# A nanobody against a Thermoprotei DUF5615 protein, change by change

An aspartate in a surface loop, met by both a hydrogen bond and a salt bridge from a nanobody, distinguished this site on a DUF5615 domain-containing protein from Thermoprotei. All structures and binding effects described here were inferred by computation, not observed in experiments.

Target sequence: MSKPRLLADENIPRTAIVTLREKGYDVVSVWELSPGISDEEVVELAIKERRIIVTFDKDFGRIARLNPNLNPNTTGVILLRIPPLNPIYVAERILSVLERIENPYGKLIIVKKGAIKTITLHQ

Starting nanobody: EVQLVESGGGLVQPGGSLTLSCAASGFSIINSLLAWYRQAPGKKRELVAYIFPTGLTSYMKSVKGRFTISRDNAKNSVYLQMNSLRAEDTAVYYCAAIDTRRSERYWGQGTLVTVSS

Predicted structure:
């Protein structure tokens, strides 16, 4: 299975973006492109580009559950509920999700210390 | 040698139009995310518009409906058509090419657009 393309929200550390790219992932970083774009714009871009959203922002959990345009035919969300201050750890947790979850599309994947929770969206 | 060269800037009256061009050399733009940024005196550089290899575009709110970004892969170039220009559009405009699989971004040297009566 080919590597999914990613859309990293503006608060994802640059070191994590670089690490993901070194592992062969195609990553768009909101910080590099245009910090401060709205959540609606992030979702629109992710759907049109079929990119998995990677974010610390808990609002994306609510958005994923409520927005029927986030479904198995469009894209999914990796929501990080871990401390943001260690970029290497952040990168490792994202990679762990991508290696362990066979199909991230149409899922809300919540990453906590010691746990990964998966919610299937709008089947 | 990788190079992006902007052209088409100049002095134009409010309500006027300009077309900016950006020619790439030393690499192919076919897989690049291409963008126009601008920087007015005393302000931070801001994204104006971008275009993906797929043709997907987006624009900052203040230019939507007035500006159009396009790409021509055969000419290895990206363009910004600017219509209905306003004084607040005065800035140095930069094109950029972003490789989303590598942590490298290329910038042009900029072209000045001045909107003044």

Numbering runs sequentially along each chain, without an antibody scheme. The aspartate, target D26, led into a strand carrying V27 and V28, and the nanobody's CDR3 lay against this stretch. CDR2 covered a target helix bearing L45, K48 and E49, while framework residues Y37 and L47 met target L33. Each design changed the best nanobody so far, called the parent sequence.

## R102S

R102 in CDR3 only grazed target R21. With serine there, the design ranked worse and could not be placed reliably on the target. So faint an original contact did not explain the loss.

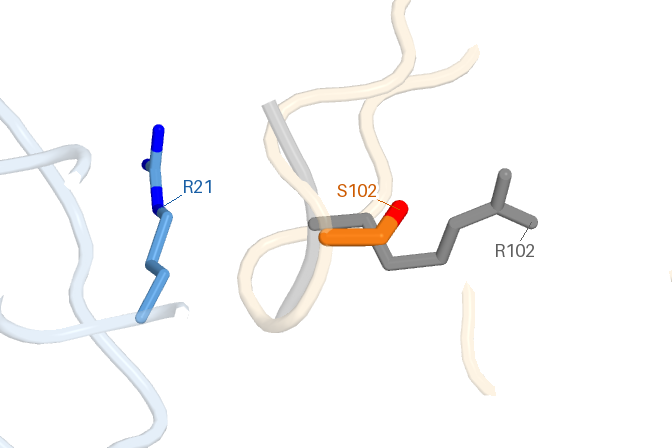
R102S beside target R21, with the old side chain gray, the new one orange and the target's residues blue. Dashes in these pictures mark polar contacts in a single prediction; the text follows the consensus of the predictions, so the two can differ.

## L56Y

L56 in CDR2 rested against target K48 and E49. Computed binding went up with tyrosine, and L56Y entered the parent sequence. The ring lay against target L45 and K48, where its broad face probably suited the leucine and the lysine's hydrocarbon stem.

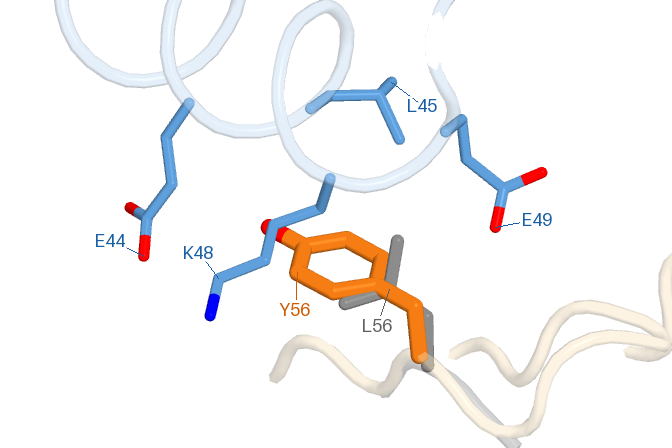
L56Y with target E44, L45, K48 and E49.

## T54H and R105H

T54 in CDR2 hydrogen-bonded to target E49, and R105 in CDR3 to the backbone of target E32. Histidine at both positions left the ranking about level, so the parent sequence stood. H54 brushed target R5 and H105 leaned on E32. Both hydrogen bonds had gone, suggesting that they were dispensable or that the new contacts compensated.

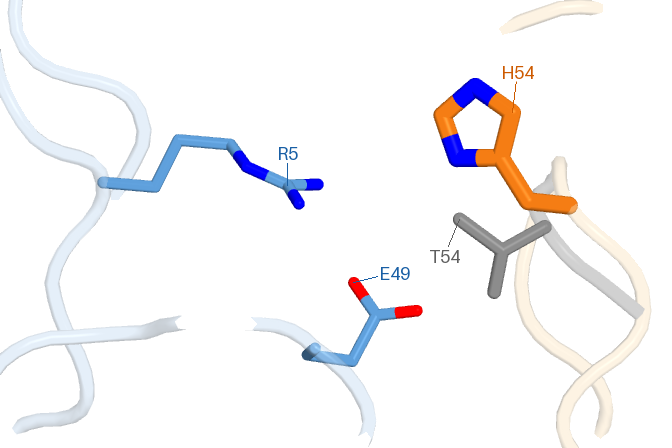
T54H with target R5 and E49.

## F52D and R101Y

F52 in CDR2 nestled among target V28, L45 and E49, while R101 in CDR3 formed the salt bridge to target D26. This design came out far behind in the prediction, with no dependable binding geometry. Either a carboxylate near E49 or the loss of the bridging charge could have been responsible.

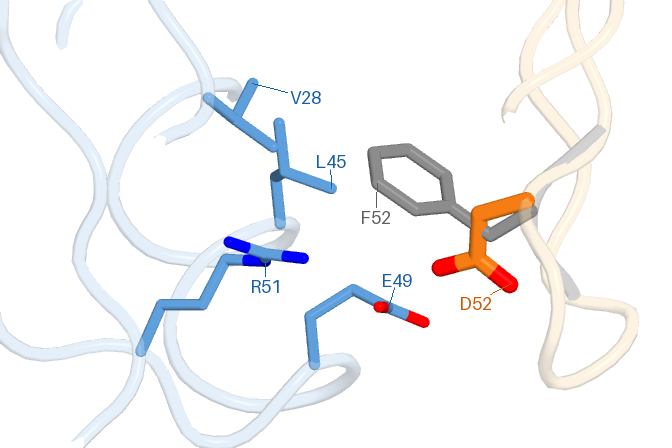
F52D, overlaid on the parent's pose, with target V28, L45, E49 and R51.

## F52W and R105K

These changes enlarged the ring facing target V28, L45 and E49 and shortened the basic side chain reaching the backbone of target E32. Computed binding fell steeply, and no convincing complex emerged. Tryptophan may have been too bulky for the space, although its effect was not isolated.

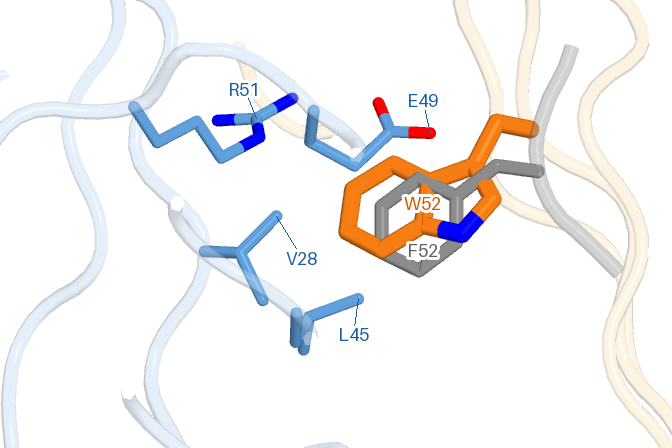
F52W with target V28, L45, E49 and R51.

## F52K and Y56Q

Both CDR2 rings touched target L45, with F52 also reaching target V28 and E49, and Y56 target K48. Their replacement ranked far worse. The nanobody's placement became uncertain, plausibly because flexible polar side chains covered this largely nonpolar patch poorly.

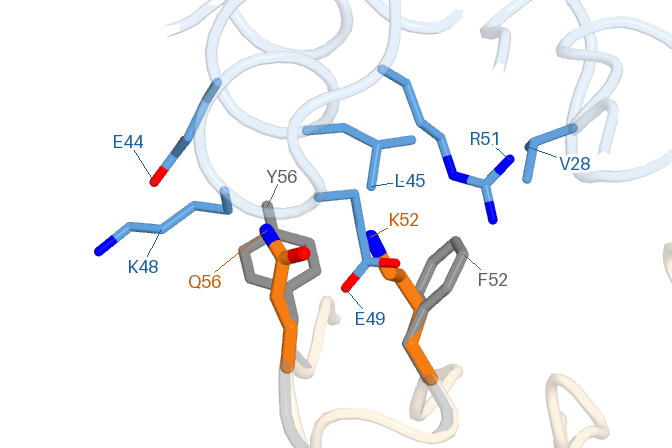
F52K and Y56Q, overlaid on the parent's pose, near target V28, L45, K48 and E49.

## T54K and R101E

T54 and R101 each engaged a target carboxylate, E49 and D26 respectively. Computed binding went down sharply, leaving no trustworthy model of the complex. Glutamate at 101 would be expected to repel D26, and any attraction between the new lysine and E49 evidently fell short of rescuing the design.

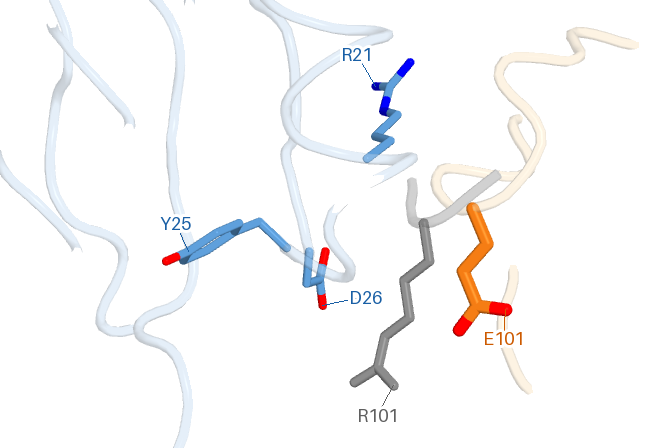
R101E with target R21, Y25 and D26.

## F52R and R102Q

F52 sat against target V28, L45 and E49, whereas R102 skimmed target R21. The design ranked far below the parent sequence and had no settled orientation. Arginine could in principle pair with E49, but probably made a poor substitute for a ring against valine and leucine. R102Q may have added to the cost.

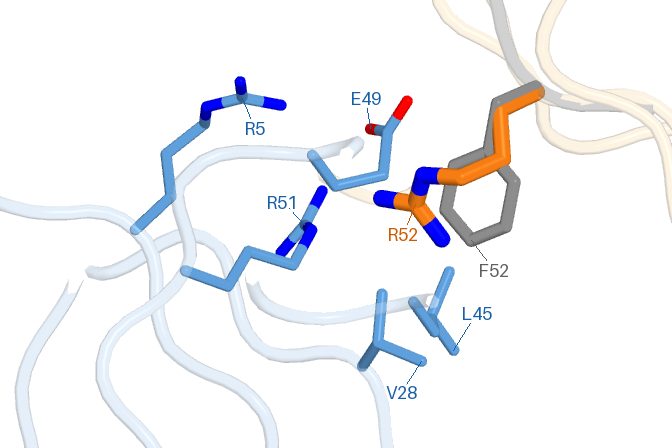
F52R, overlaid on the parent's pose, near target V28, L45 and E49.

## Y56R and T100I

Y56 covered target L45 and K48. T100 in CDR3 lay against target V27 and V28, hydrogen-bonded to D26, and used its backbone to bond with R21 and the backbone of V27. The pair of changes came out far behind in the prediction, without a reliable placement. Isoleucine lacked threonine's hydroxyl and arginine brought positive charge near K48, so either could have hurt.

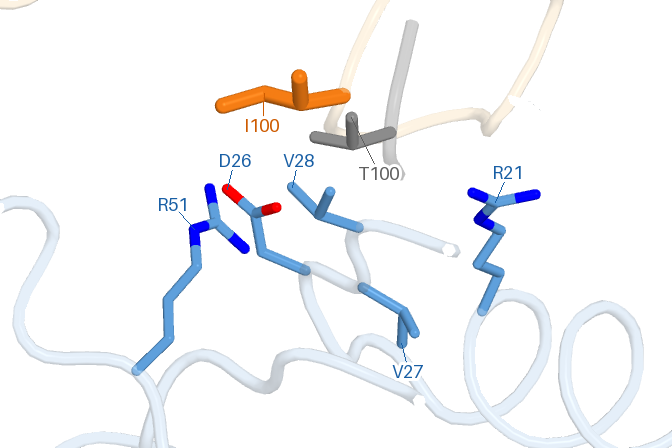
T100I, overlaid on the parent's pose, near target R21, D26, V27 and V28.

## T54N and R105H

The residues replaced here hydrogen-bonded to target E49 and to the backbone of target E32. Computed binding was essentially unchanged, and neither change was kept. N54 still bonded to E49, and H105 both touched and bonded to E32, so similar polar contacts apparently stood in for the originals.

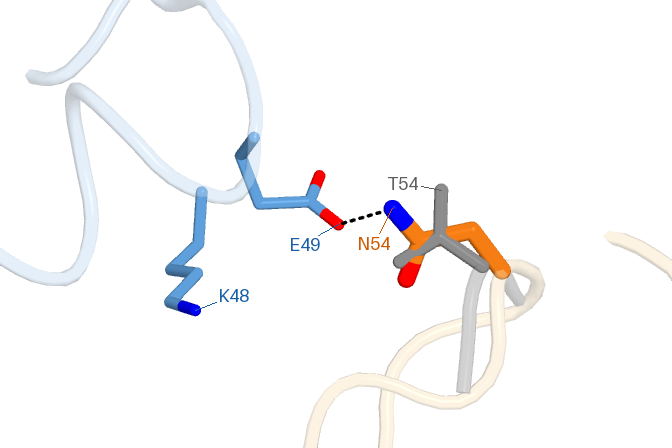
T54N with target K48 and E49.

## Y56R and S103D

Y56 lay over target L45 and K48, and S103 in CDR3 hydrogen-bonded to target R21. The design ranked much worse, and its contacts could not be assigned with confidence. Aspartate might seem a natural partner for R21, but the site also held acidic D26 and E32. Repulsion there, or between R56 and K48, was a possible cause.

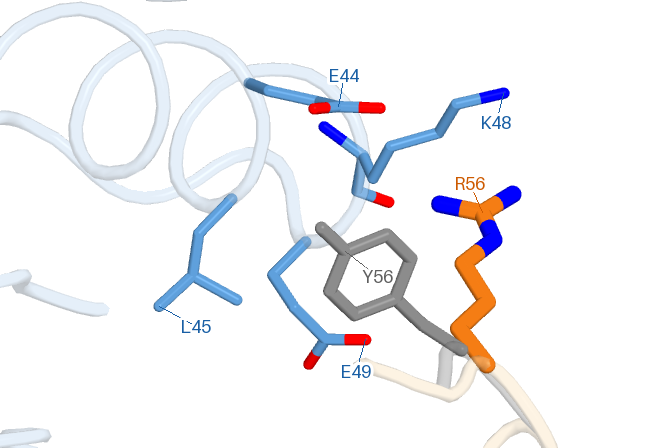
Y56R, overlaid on the parent's pose, with target E44, L45, K48 and E49.

## R101L and S103D

R101 paired with target D26, and S103 bonded to target R21. Changing both sent computed binding far down, with no credible docking arrangement. CDR3 had lost a positive charge and gained a negative one, probably an unfavorable shift beside D26.

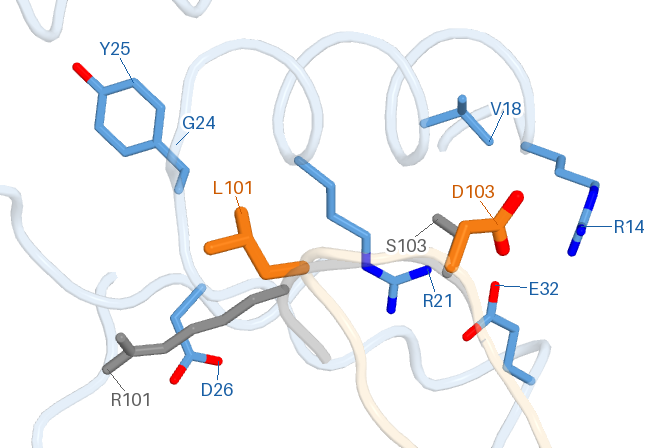
R101L and S103D, overlaid on the parent's pose, near target R21, D26 and E32.

## T54I and T100F

Both threonines hydrogen-bonded to target acids, T54 to E49 and T100 to D26. The hydrophobic replacements ranked far worse, and the binding mode was left unresolved. Neither side chain could bond to a carboxylate, and phenylalanine may also have crowded the target strand.

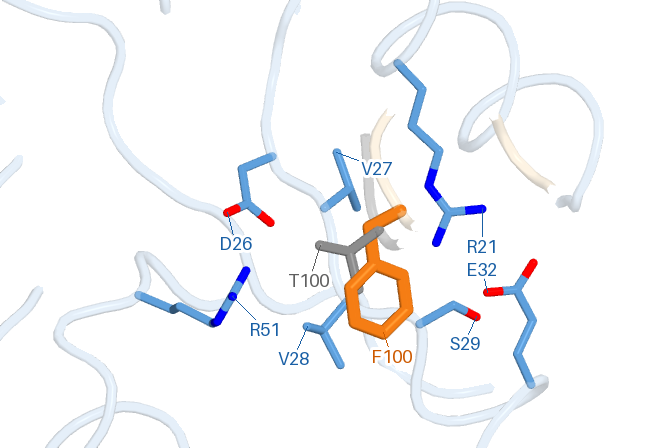
T100F near target R21, D26, V27 and V28.

## Y56V and R105Y

Y56 contacted target L45 and K48, while R105 bonded to the backbone of target E32. The prediction put this design about even with the parent sequence, which was retained. V56 settled against target K48 and E49, and Y105 found no consistent partner. The contacts did not explain why giving up the ring at 56 brought no net loss.

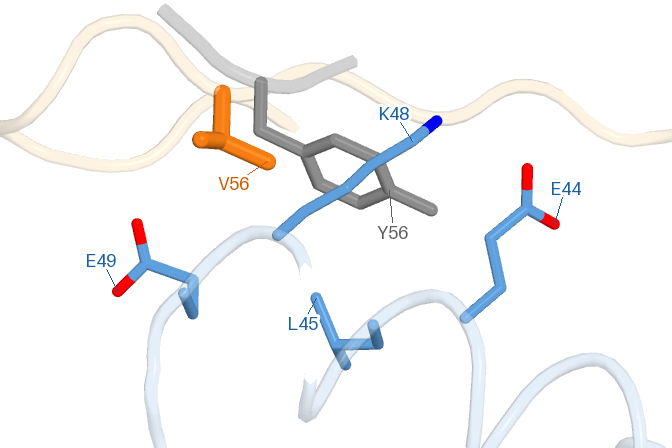
Y56V with target E44, L45, K48 and E49.

## R101G

This single change removed the side chain that lay against target D26 and formed the salt bridge. Computed binding dropped steeply, and no well-defined complex remained. The result pointed to the charge pair as a major contribution, though glycine could also have loosened CDR3.

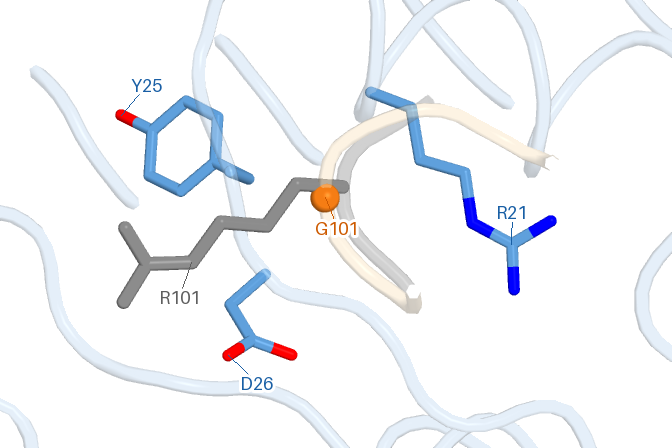
R101G with target R21, Y25 and D26.

## L33I and R105H

The nanobody's own L33, in CDR1, lightly touched target L33, and R105 bonded to the backbone of target E32. This design came out ahead in the prediction and became the parent sequence. I33 lightly contacted target V28 as well as L33, while H105 only grazed E32. Target L33 also lost its contact with nanobody L47 and gained one with F52. A better fit in this hydrophobic cluster seemed likely, since earlier designs containing R105H had merely tied, but neither change was tested alone.

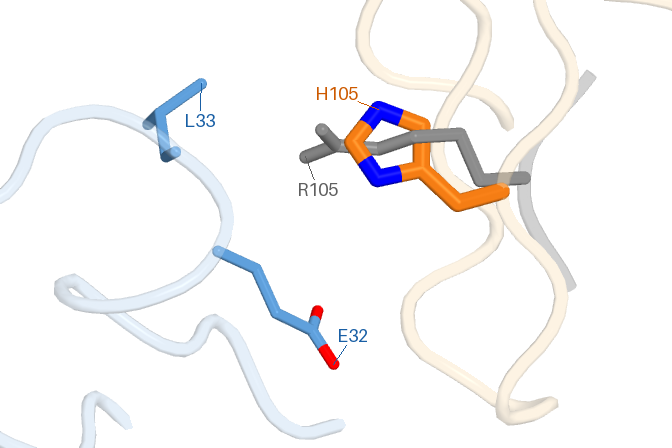
R105H with target E32 and L33.

## D99S and H105K

In CDR3, D99 made glancing contact with target R21, as H105 did with target E32. The design ranked better, and both changes were carried forward. S99 brushed R21 and E32, and K105 restored the hydrogen bond to the E32 backbone. That bond may have helped, as may the more positive charge of a loop facing an acidic surface.

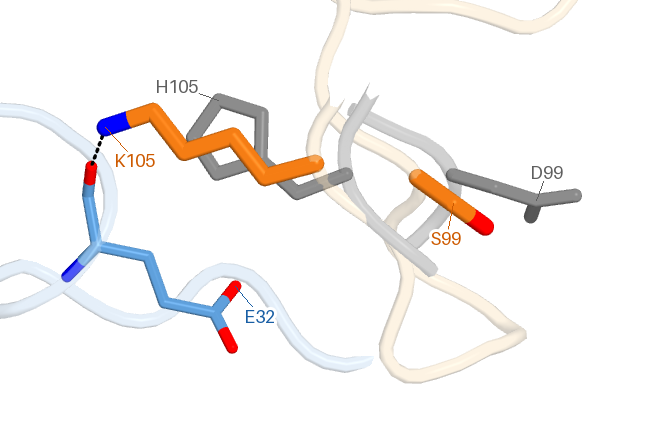
D99S and H105K with target E32.

## T100Y and R101T

T100 bonded to target R21, D26 and V27, and R101 supplied the salt bridge to D26. Computed binding went down by a large margin. Y100 kept the backbone bond to R21 and rested on target D26 and V28, but the hydrogen bonds to D26 and V27 disappeared. T101 made no lasting contact, and F52 drew away from target L33. Contact from a larger ring apparently could not replace the polar network.

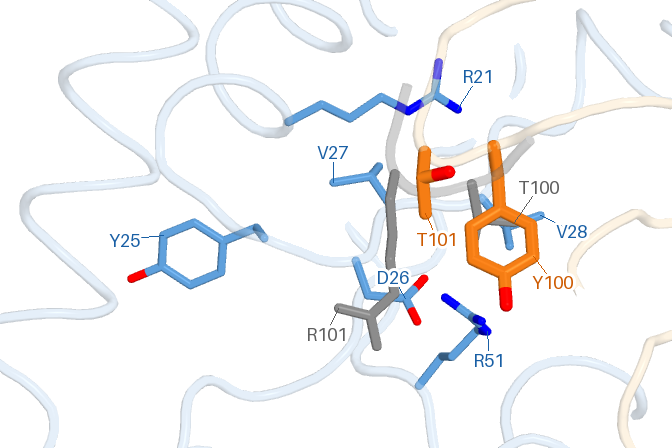
T100Y and R101T near target R21, D26, V27 and V28.

## T54I

T54 both touched and hydrogen-bonded to target E49. Isoleucine ranked worse and was not kept. It still touched E49 but could not bond to it, and F52 again lost contact with target L33. A purely nonpolar group beside the carboxylate was the likely problem, as histidine and asparagine had been tolerated in paired changes.

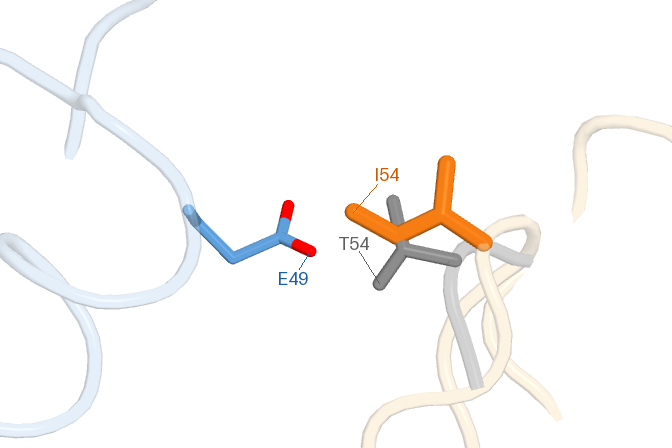
T54I with target E49.

## The final design

The best design overall was the one produced by D99S and H105K. It differed from the start by L33I, L56Y, D99S and R105K, ranked far better than the start, and had a confidently predicted interface.

Final nanobody: EVQLVESGGGLVQPGGSLTLSCAASGFSIINSILAWYRQAPGKKRELVAYIFPTGYTSYMKSVKGRFTISRDNAKNSVYLQMNSLRAEDTAVYYCAAISTRRSEKYWGQGTLVTVSS

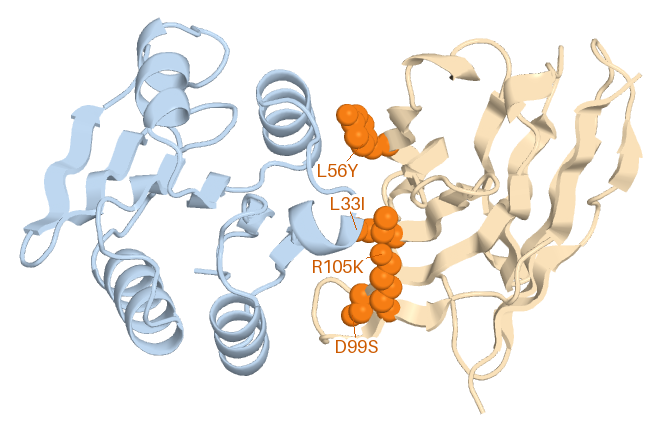
The final complex, with the target pale blue, the nanobody pale orange and the side chains that differ from the start as orange spheres.

## What the target wanted from a binder

At target D26 and the adjoining strand, the predictions favored threonine at nanobody position 100 and arginine at 101, combining a hydroxyl bond, backbone pairing and a salt bridge. Every design that replaced either fell far behind, although only R101 was changed alone. Nearby, they favored S99 together with K105, and the retention of R102 and S103. Position 105 accepted several kinds of side chain.

Over target V28, L33 and L45, the predictions favored a close hydrophobic fit centered on nanobody F52, supported by I33, Y50 and I98, with Y37 bonding to the target backbone. Tyrosine outranked leucine at 56, though valine held level in a paired change. Position 54 did best with a polar, uncharged side chain near target E49.

The changes to avoid were loss of the arginine at 101 or 102 and a nonpolar residue at 54. On the weaker evidence of paired changes, the predictions also disfavored a charged residue or tryptophan at 52, arginine or glutamine at 56, larger hydrophobic or aromatic side chains at 100, and added negative charge in CDR3.